# Designing an antibody Fv against a molybdopterin synthase sulfur carrier subunit

The target was the molybdopterin synthase sulfur carrier subunit from Nitrospirota.

Target sequence: MAQVKLFGMLKTLVAGVNILDMPLADGAQVKDLVDALYVQYPTLGELLRQKKVVVSVNQEIAHWETTLAESDEIALLPPFAGGA

Starting heavy (HC) and light (LC) chains, each numbered sequentially: VH: QVQLQQSDAELVKPGASVKISCKASGYDFDYIRMHWVKQKPEQGLEWIGYIDTSSGGTKYNEKFKGKATLTADKSSSTAYMQLNSLTSEDSAVYFCKMGLAGYWGQGTTLTVSS VL: DIVMTQSQKFMSTSLGNRVSVTCKASQNVGALLAWFQQKPGQSPKTLIYSASKRVSGVPDRFTGSGSGTDFTLTINNVQSEDLAEYFCQQTKSSPYTFGGGTKLEIK

Backbone model:
């Protein structure tokens, strides 16, 4: 299970949860994570698909094609980094 | 809302080829991994493959290599599946599907009749 | 290829009952298992992703459970609109194979 950390107002889109546990398929990419989030949390997923939420992998901004591992530090950041 | 609209049913002869389309709306097409699935009447579902619309990169189920060719056209927000050398075993309903957990198209019925 | 087996091809029940549809993977797929509902004449609809995560808008009477090789879709308080075929799919590694389906009839 990969842990996806949510920051700022994004927590309200997932009922206040700070961390989501997400299983990763073999060769999973950021786009696969976004698709899974969309089906469970449509508002969060839509913001991700519109690039209004930043995906960070190991403290670097990630692309849709960035490959994920379960040991990666994955974070979802609101569009205003200081929006805490 | 995200919608996947597939092309109309096809009736074709053995040996022909067909190209099934899947037009996406309500989402940025550049970020879709489009999957294709085969369903025969009274049978289960088979995963055919996917195309990443951003890169054009594909992955195929080995059973469908040489049978299916997946392409995408960003300008029309449309993914395509071409099926070659058709036989009666290719008669099925074919679905496009956004991601592994996403939305399904309405299906395209292909009938290969001698 | 990972073989997905749904041993029950047909099940019959009455309104309000609880039913369980089972799915077994030939290899460990972790929690990477989805459930689909297909009503007659319609395309499939995703119910459950990641073994237990309900897709938004799916009634809470649908629950998914299991991990590894053994998975269950449970339908509590069965309603008439639940007349459908139910498929599992492993989403761990390509080819992303499906179970053979379980047709639910409601008396």
């Amino acid at each position: 299970m990969a842990q996806v950390k949510l920051f700022g107002m994004l927590k309200t889109l997932v009922a206040g949860v700070n961390i989501l546990d997400m299983p990763l398929a073999d060769g999973a990419q950021v786009k696969d994570l976004v698709d899974a989030l969309y089906v469970q949390y449509p508002t969060l997923g839509e913001l991700l698909r519109q690039k209004k939420v930043v995906v960070s992998v190991n403290q670097e901004i990630a692309h849709w094609e960035t490959t994920l591992a379960e040991s990666d530090e994955i974070a979802l950041l609101p569009p205003f980094a200081g929006g805490a | 809302q995200v919608q996947l609209q597939q092309s109309d049913a096809e009736l074709v002869k053995p040996g022909a080829s067909v190209k099934i389309s899947c037009k996406a709306s309500g989402y940025d097409f550049d970020y879709i991994r489009m999957h294709w699935v085969k369903q025969k009447p009274e049978q289960g579902l088979e995963w055919i493959g996917y195309i990443d619309t951003s890169s054009g990169g594909t992955k195929y189920n080995e059973k469908f290599k040489g049978k299916a060719t997946l392409t995408a056209d960003k300008s029309s927000s449309t993914a395509y599946m071409q099926l070659n050398s058709l036989t009666s075993e290719d008669s099925a309903v074919y679905f496009c599907k956004m991601g592994l957990a996403g939305y399904w198209g309405q299906g395209t019925t292909l009938t290969v009749s001698s | 290829d990972i073989v997905m087996t749904q041993s029950q091809k047909f099940m019959s029940t009455s309104l309000g009952n609880r039913v369980s549809v089972t799915c077994k993977a030939s290899q460990n797929v972790g929690a990477l298992l989805a459930w689909f509902q297909q009503k007659p004449g319609q395309s499939p609809k995703t119910l459950i992703y990641s073994a237990s995560k309900r897709v938004s808008g799916v009634p809470d009477r649908f629950t998914g459970s299991g991990s590894g090789t053994d998975f269950t879709l449970t339908i509590n308080n069965v309603q008439s609109e639940d007349l459908a075929e139910y498929f599992c799919q492993q989403t761990k590694s390509s080819p992303y194979t499906f179970g053979g389906g379980t047709k639910l009839e409601i008396k």

All structures and binding outcomes came from computed models and their interface scores, not from measurements.

## Round 1: LC A31K, V55L and K92R

LC A31 rested on target P23 and LC V55 on target V39, while LC K92 held target D26 through a salt bridge and a backbone hydrogen bond. Replacing all three was inferior by the score, so the starting Fv remained the working design. The variant could not be placed reliably, leaving the cause unclear.

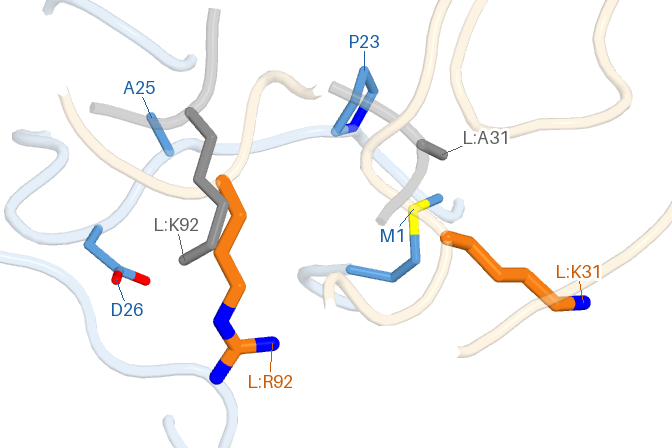
LC K92R and A31K near target M1, P23, A25 and D26, with old side chains gray, new ones orange and target residues blue. Here and below, any dashes link polar atoms that lie close in one sampled model; a bond that most other predictions lack is treated as absent in the text.

## Round 2: HC G102V and LC L32N

HC G102 grazed target V39, and LC L32 lay against target P23, L24 and A25. The variant was expected to be a weaker binder and was dropped. Its pose was uncertain. Valine may have strained the HC loop, since it allows fewer backbone shapes than glycine, but neither replacement was isolated.

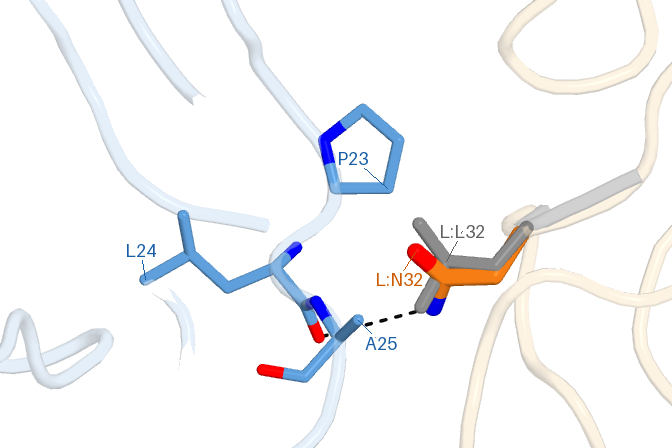
LC L32N beside target P23, L24 and A25.

## Round 3: LC A31K, K53N and V55H

LC K53 hydrogen-bonded to the target D21 backbone and touched target Q40, while LC A31 and V55 met target P23 and V39, respectively. This combination scored as inferior and was set aside. No dependable complex emerged, though polar histidine may have been a poor partner for target V39.

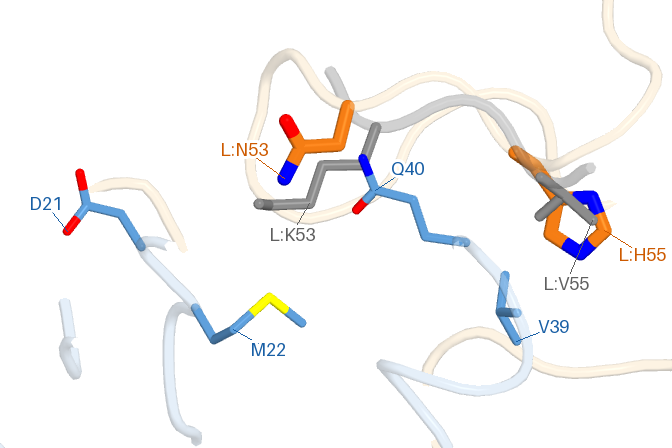
LC K53N and V55H with target D21, M22, V39 and Q40.

## Round 4: HC Y103L

HC Y103 leaned against target Y38. With leucine there, the score was about level, and the working design stayed. Leucine made no lasting target contact, while LC Y49 gained one with target Q40. The aromatic pairing apparently contributed little, or its loss was offset.

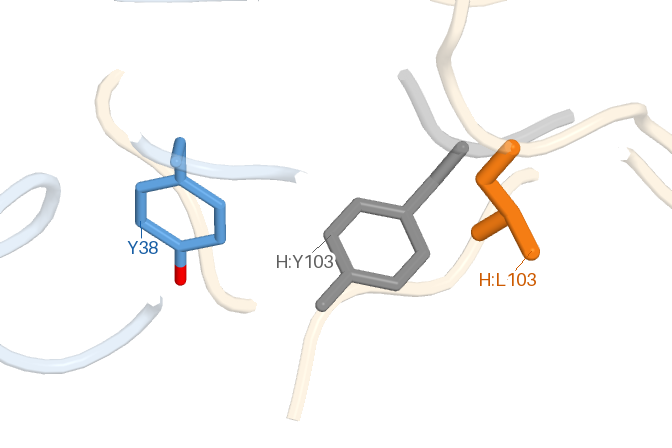
HC Y103L beside target Y38.

## Round 5: HC Y27S, HC L100H and LC K53I

HC Y27 touched and hydrogen-bonded to target R49, HC L100 had no consistent target partner, and LC K53 contacted target D21 and Q40. Weaker binding was expected after these replacements, and none was kept. The model settled on no trustworthy arrangement, so lost hydrogen bonds were only a possible explanation.

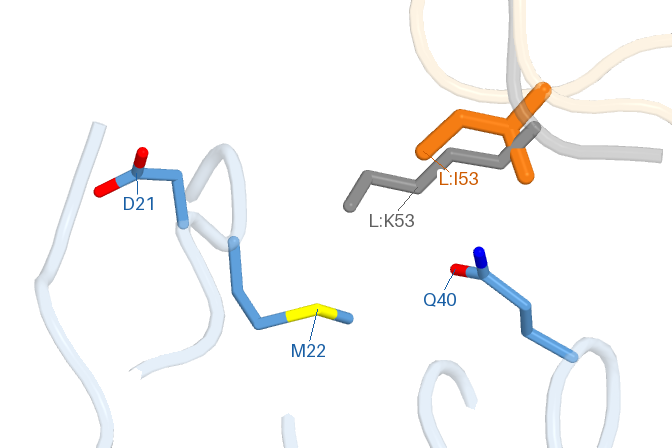
LC K53I near target D21, M22 and Q40.

## Round 6: LC S50W and K53N

Small LC S50 touched only target P23, while LC K53 reached the target's D21 backbone and Q40. The pair of replacements proved far superior by the score and entered the working design.

LC W50 spread across target M22, P23 and A36. LC N53 gave up the D21 bond for a hydrogen bond to target Q40, which LC Y49 now also touched. Tryptophan's broad rings probably covered nonpolar surface that serine left exposed, although this round could not divide the credit.

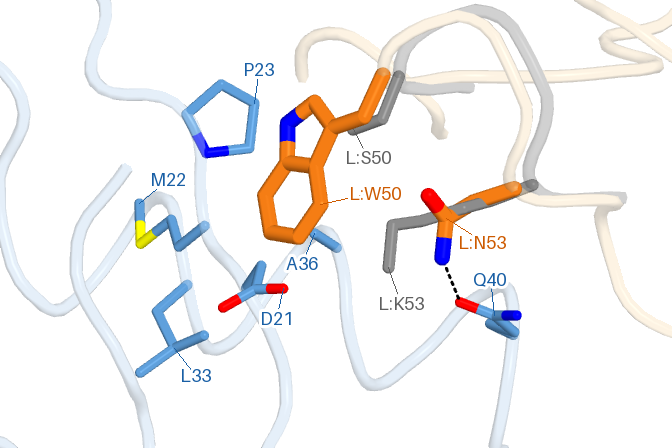
LC S50W and K53N among target D21, M22, P23, L33, A36 and Q40.

## Round 7: LC L32G and W50S

LC L32 covered target P23 through A25, and LC W50 covered target M22, P23 and A36. Shrinking both was expected to give a far weaker binder, so both stayed. No reliable pose was found, plausibly because too much packing around target P23 had been removed.

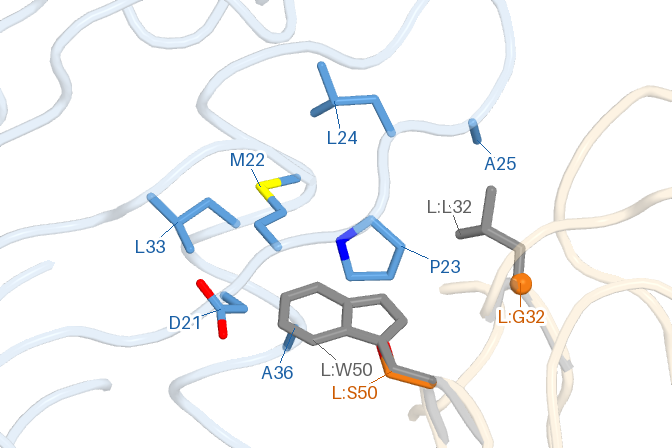
LC W50S and L32G, overlaid on the earlier design's pose, with target D21 through A25, L33 and A36.

## Round 8: HC Y27W, HC D52E and LC S93R

HC Y27 hydrogen-bonded to target R49, HC D52 formed a salt bridge with target K31, and LC S93 touched target D26. Expected binding hardly changed, and the replacements were not adopted.

HC W27 lost the hydrogen bond but contacted target V34, Y38, R49 and W64. HC E52 preserved the salt bridge, and LC R93 still touched target D26 without forming one. The wider packing may merely have balanced the lost bond.

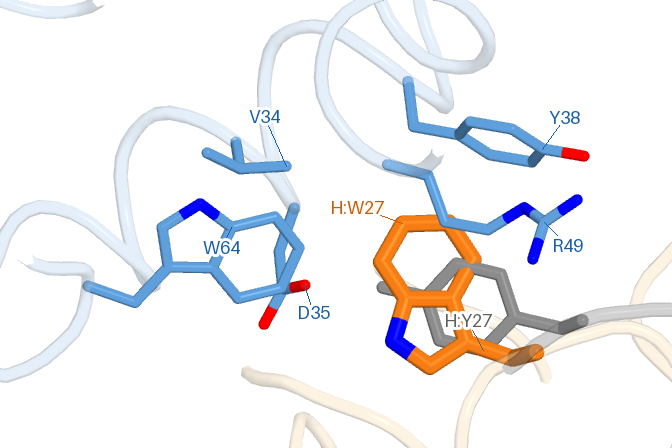
HC Y27W among target V34, D35, Y38, R49 and W64.

## Round 9: LC Y49I

The framework residue LC Y49 lay against target A36, V39 and Q40, hydrogen-bonding to Q40 and the A36 backbone. Isoleucine was superior by the score and was carried forward.

LC I49 kept only the packing on target A36 and Q40, so the contacts did not explain the gain. Perhaps a smaller nonpolar side chain fitted more comfortably beside LC W50. Interface hydrogen bonds can also be worth little, because they replace bonds to water.

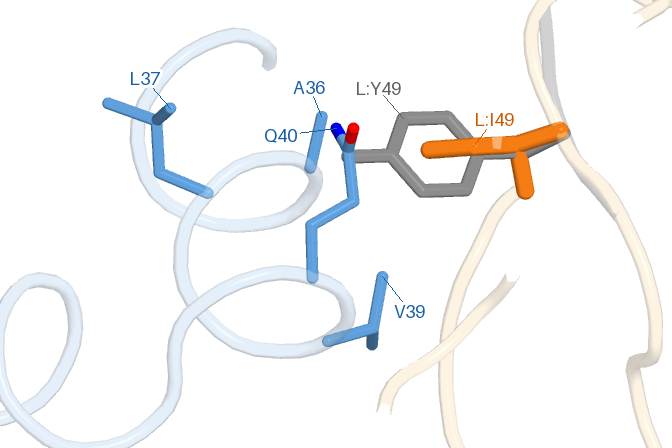
LC Y49I beside target A36, L37, V39 and Q40.

## Round 10: HC Y27W and LC L32Y

HC Y27 now hydrogen-bonded to target D35 and touched target R49, while LC L32 still met target P23 through A25. Enlarging both was far inferior by the score, and the working design stood. The binding geometry was unresolved. Since HC Y27W had been tolerated in round 8, crowding by LC Y32 seemed the likelier cause.

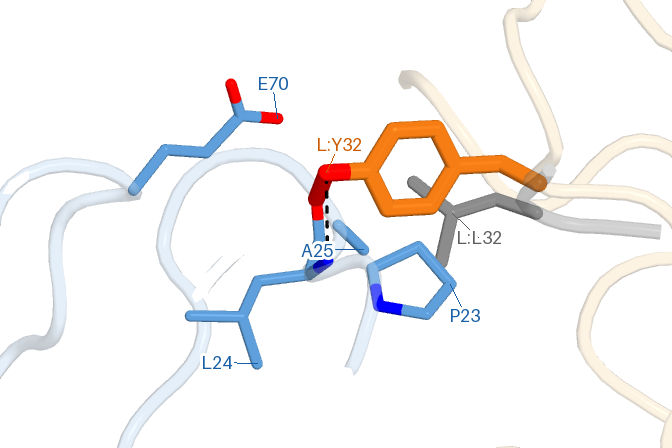
LC L32Y with target P23, L24, A25 and E70.

## Round 11: LC A31K

LC A31, in the first LC binding loop, touched target P23. Lysine alone left the score essentially unchanged and was not retained. It added contact with target M1, and HC R33 and D52 packed against target K31, but HC Y27 lost its bond to target D35. This tolerance suggested that the setbacks in rounds 1 and 3 involved the accompanying replacements.

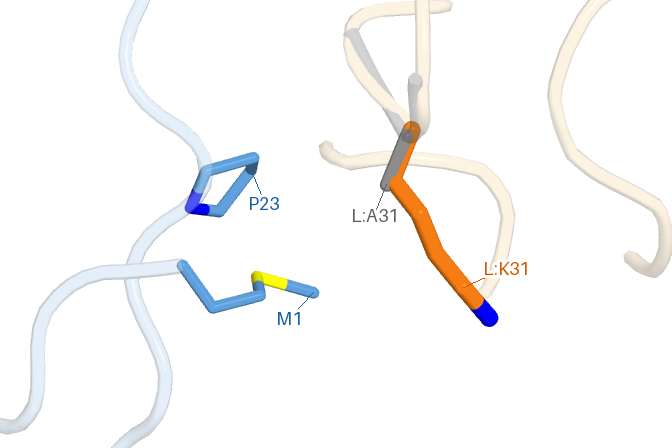
LC A31K beside target M1 and P23.

## Round 12: HC Y31F and LC W50M

HC Y31 touched target K51 and W64, hydrogen-bonding to the former, and LC W50 spanned target M22, P23 and A36. The result, expected to be a weaker binder, was discarded.

Lacking the hydroxyl, HC F31 retained only target W64. LC M50 no longer reached target A36, and the bond from HC Y27 to target D35 disappeared. Flexible methionine probably covered the patch less well, though either replacement could have contributed.

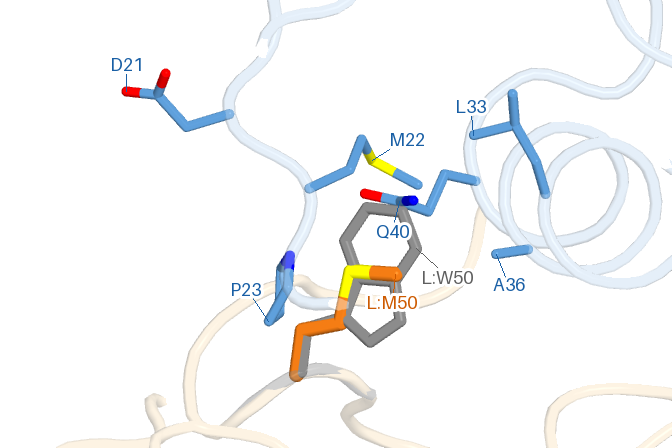
LC W50M among target D21, M22, P23, L33, A36 and Q40.

## Round 13: LC A31K, L32Y and W50S

LC A31, L32 and W50 all converged on target P23. By the score, replacing them was far inferior, and nothing was carried forward. The complex was too uncertain to interpret, but the variant shared LC W50S with round 7 and LC L32Y with round 10, making both suspect.

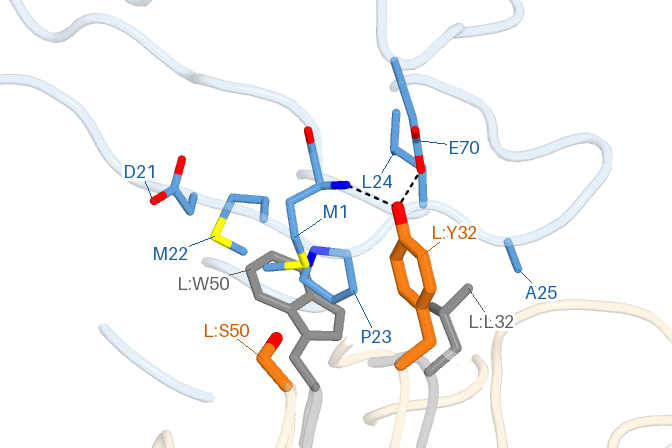
LC L32Y and W50S with target M1, D21 through A25, and E70.

## Round 14: LC W50S

Here only LC W50, lying across target M22, P23 and A36, reverted to serine. A far weaker binder was expected, so tryptophan stayed. Serine reached just target P23. With LC N53 still present, this isolated the value of tryptophan and suggested that its nonpolar coverage drove much of the gain in round 6.

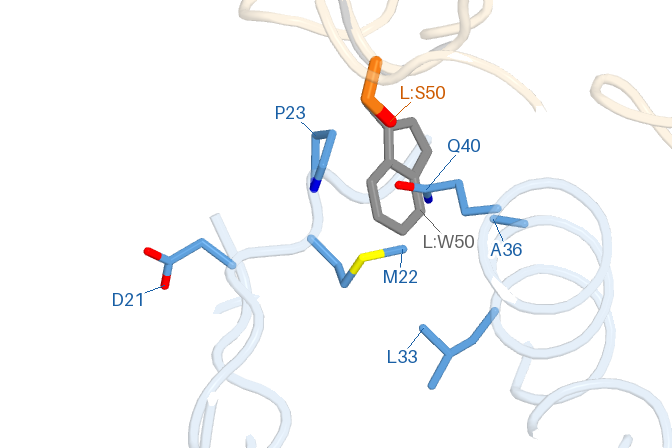
LC W50S among target D21, M22, P23, L33, A36 and Q40.

## Round 15: HC D28G, LC A31K and LC L32N

HC D28 had no persistent target contact, LC A31 touched target P23, and LC L32 lay along target P23 through A25. The variant was superior by the score and became the working design.

LC N32 still packed against target P23 and A25 and added hydrogen bonds to the backbone of target L24 and A25. LC K92 also bonded to the target L24 backbone. LC K31 touched target P23, HC G28 brushed target R49, and HC Y31 lost its bond to target K51.

Asparagine's amide, both a hydrogen-bond donor and an acceptor, plausibly suited the exposed backbone. Yet LC L32N had also appeared in the inferior variant of round 2, so any benefit probably depended on its companions, and no single replacement could be credited.

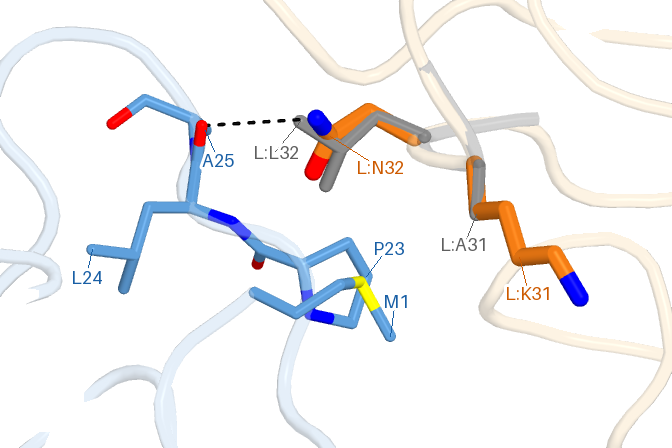
LC L32N and A31K beside target M1, P23, L24 and A25.

## The final design

The round 15 design was the best overall and was expected to be a far stronger binder than the start. It carried HC D28G and LC A31K, L32N, Y49I, S50W and K53N, and its interface was predicted with confidence.

Final sequences: VH: QVQLQQSDAELVKPGASVKISCKASGYGFDYIRMHWVKQKPEQGLEWIGYIDTSSGGTKYNEKFKGKATLTADKSSSTAYMQLNSLTSEDSAVYFCKMGLAGYWGQGTTLTVSS VL: DIVMTQSQKFMSTSLGNRVSVTCKASQNVGKNLAWFQQKPGQSPKTLIIWASNRVSGVPDRFTGSGSGTDFTLTINNVQSEDLAEYFCQQTKSSPYTFGGGTKLEIK

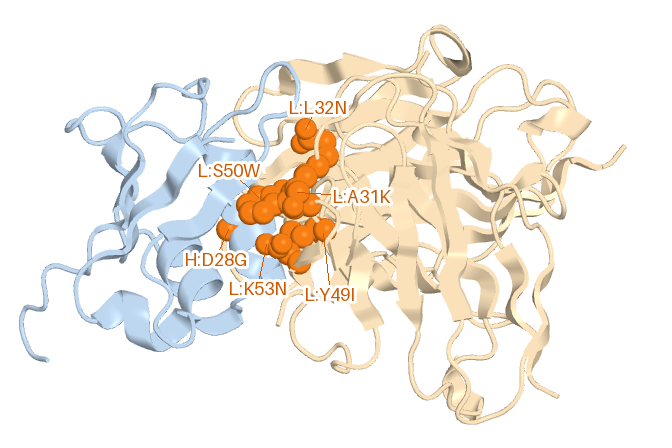
The whole final complex, with the target pale blue, the binder pale orange and side chains that differ from the start as orange spheres.

## What this target wants from a binder

The predictions most clearly favored a large aromatic side chain, tryptophan, at LC 50, covering target M22, P23 and A36. Beside it, they preferred compact, nonpolar isoleucine to tyrosine at LC 49. Small amides belonged to favored combinations: LC N32 against the target's L24 and A25 backbone, and LC N53 against target Q40.

The favored design also kept salt bridges from HC R33, HC D52 and LC K92 to target D32, K31 and D26, respectively, and HC Y27 and Y31 against target R49 and W64. None of these was tested alone. LC 31 tolerated lysine, and HC 103 tolerated leucine.

The predictions argued against shrinking LC W50. Less certainly, because the replacements came in groups, they disfavored glycine or tyrosine at LC 32, valine at HC 102, and leucine or histidine at LC 55.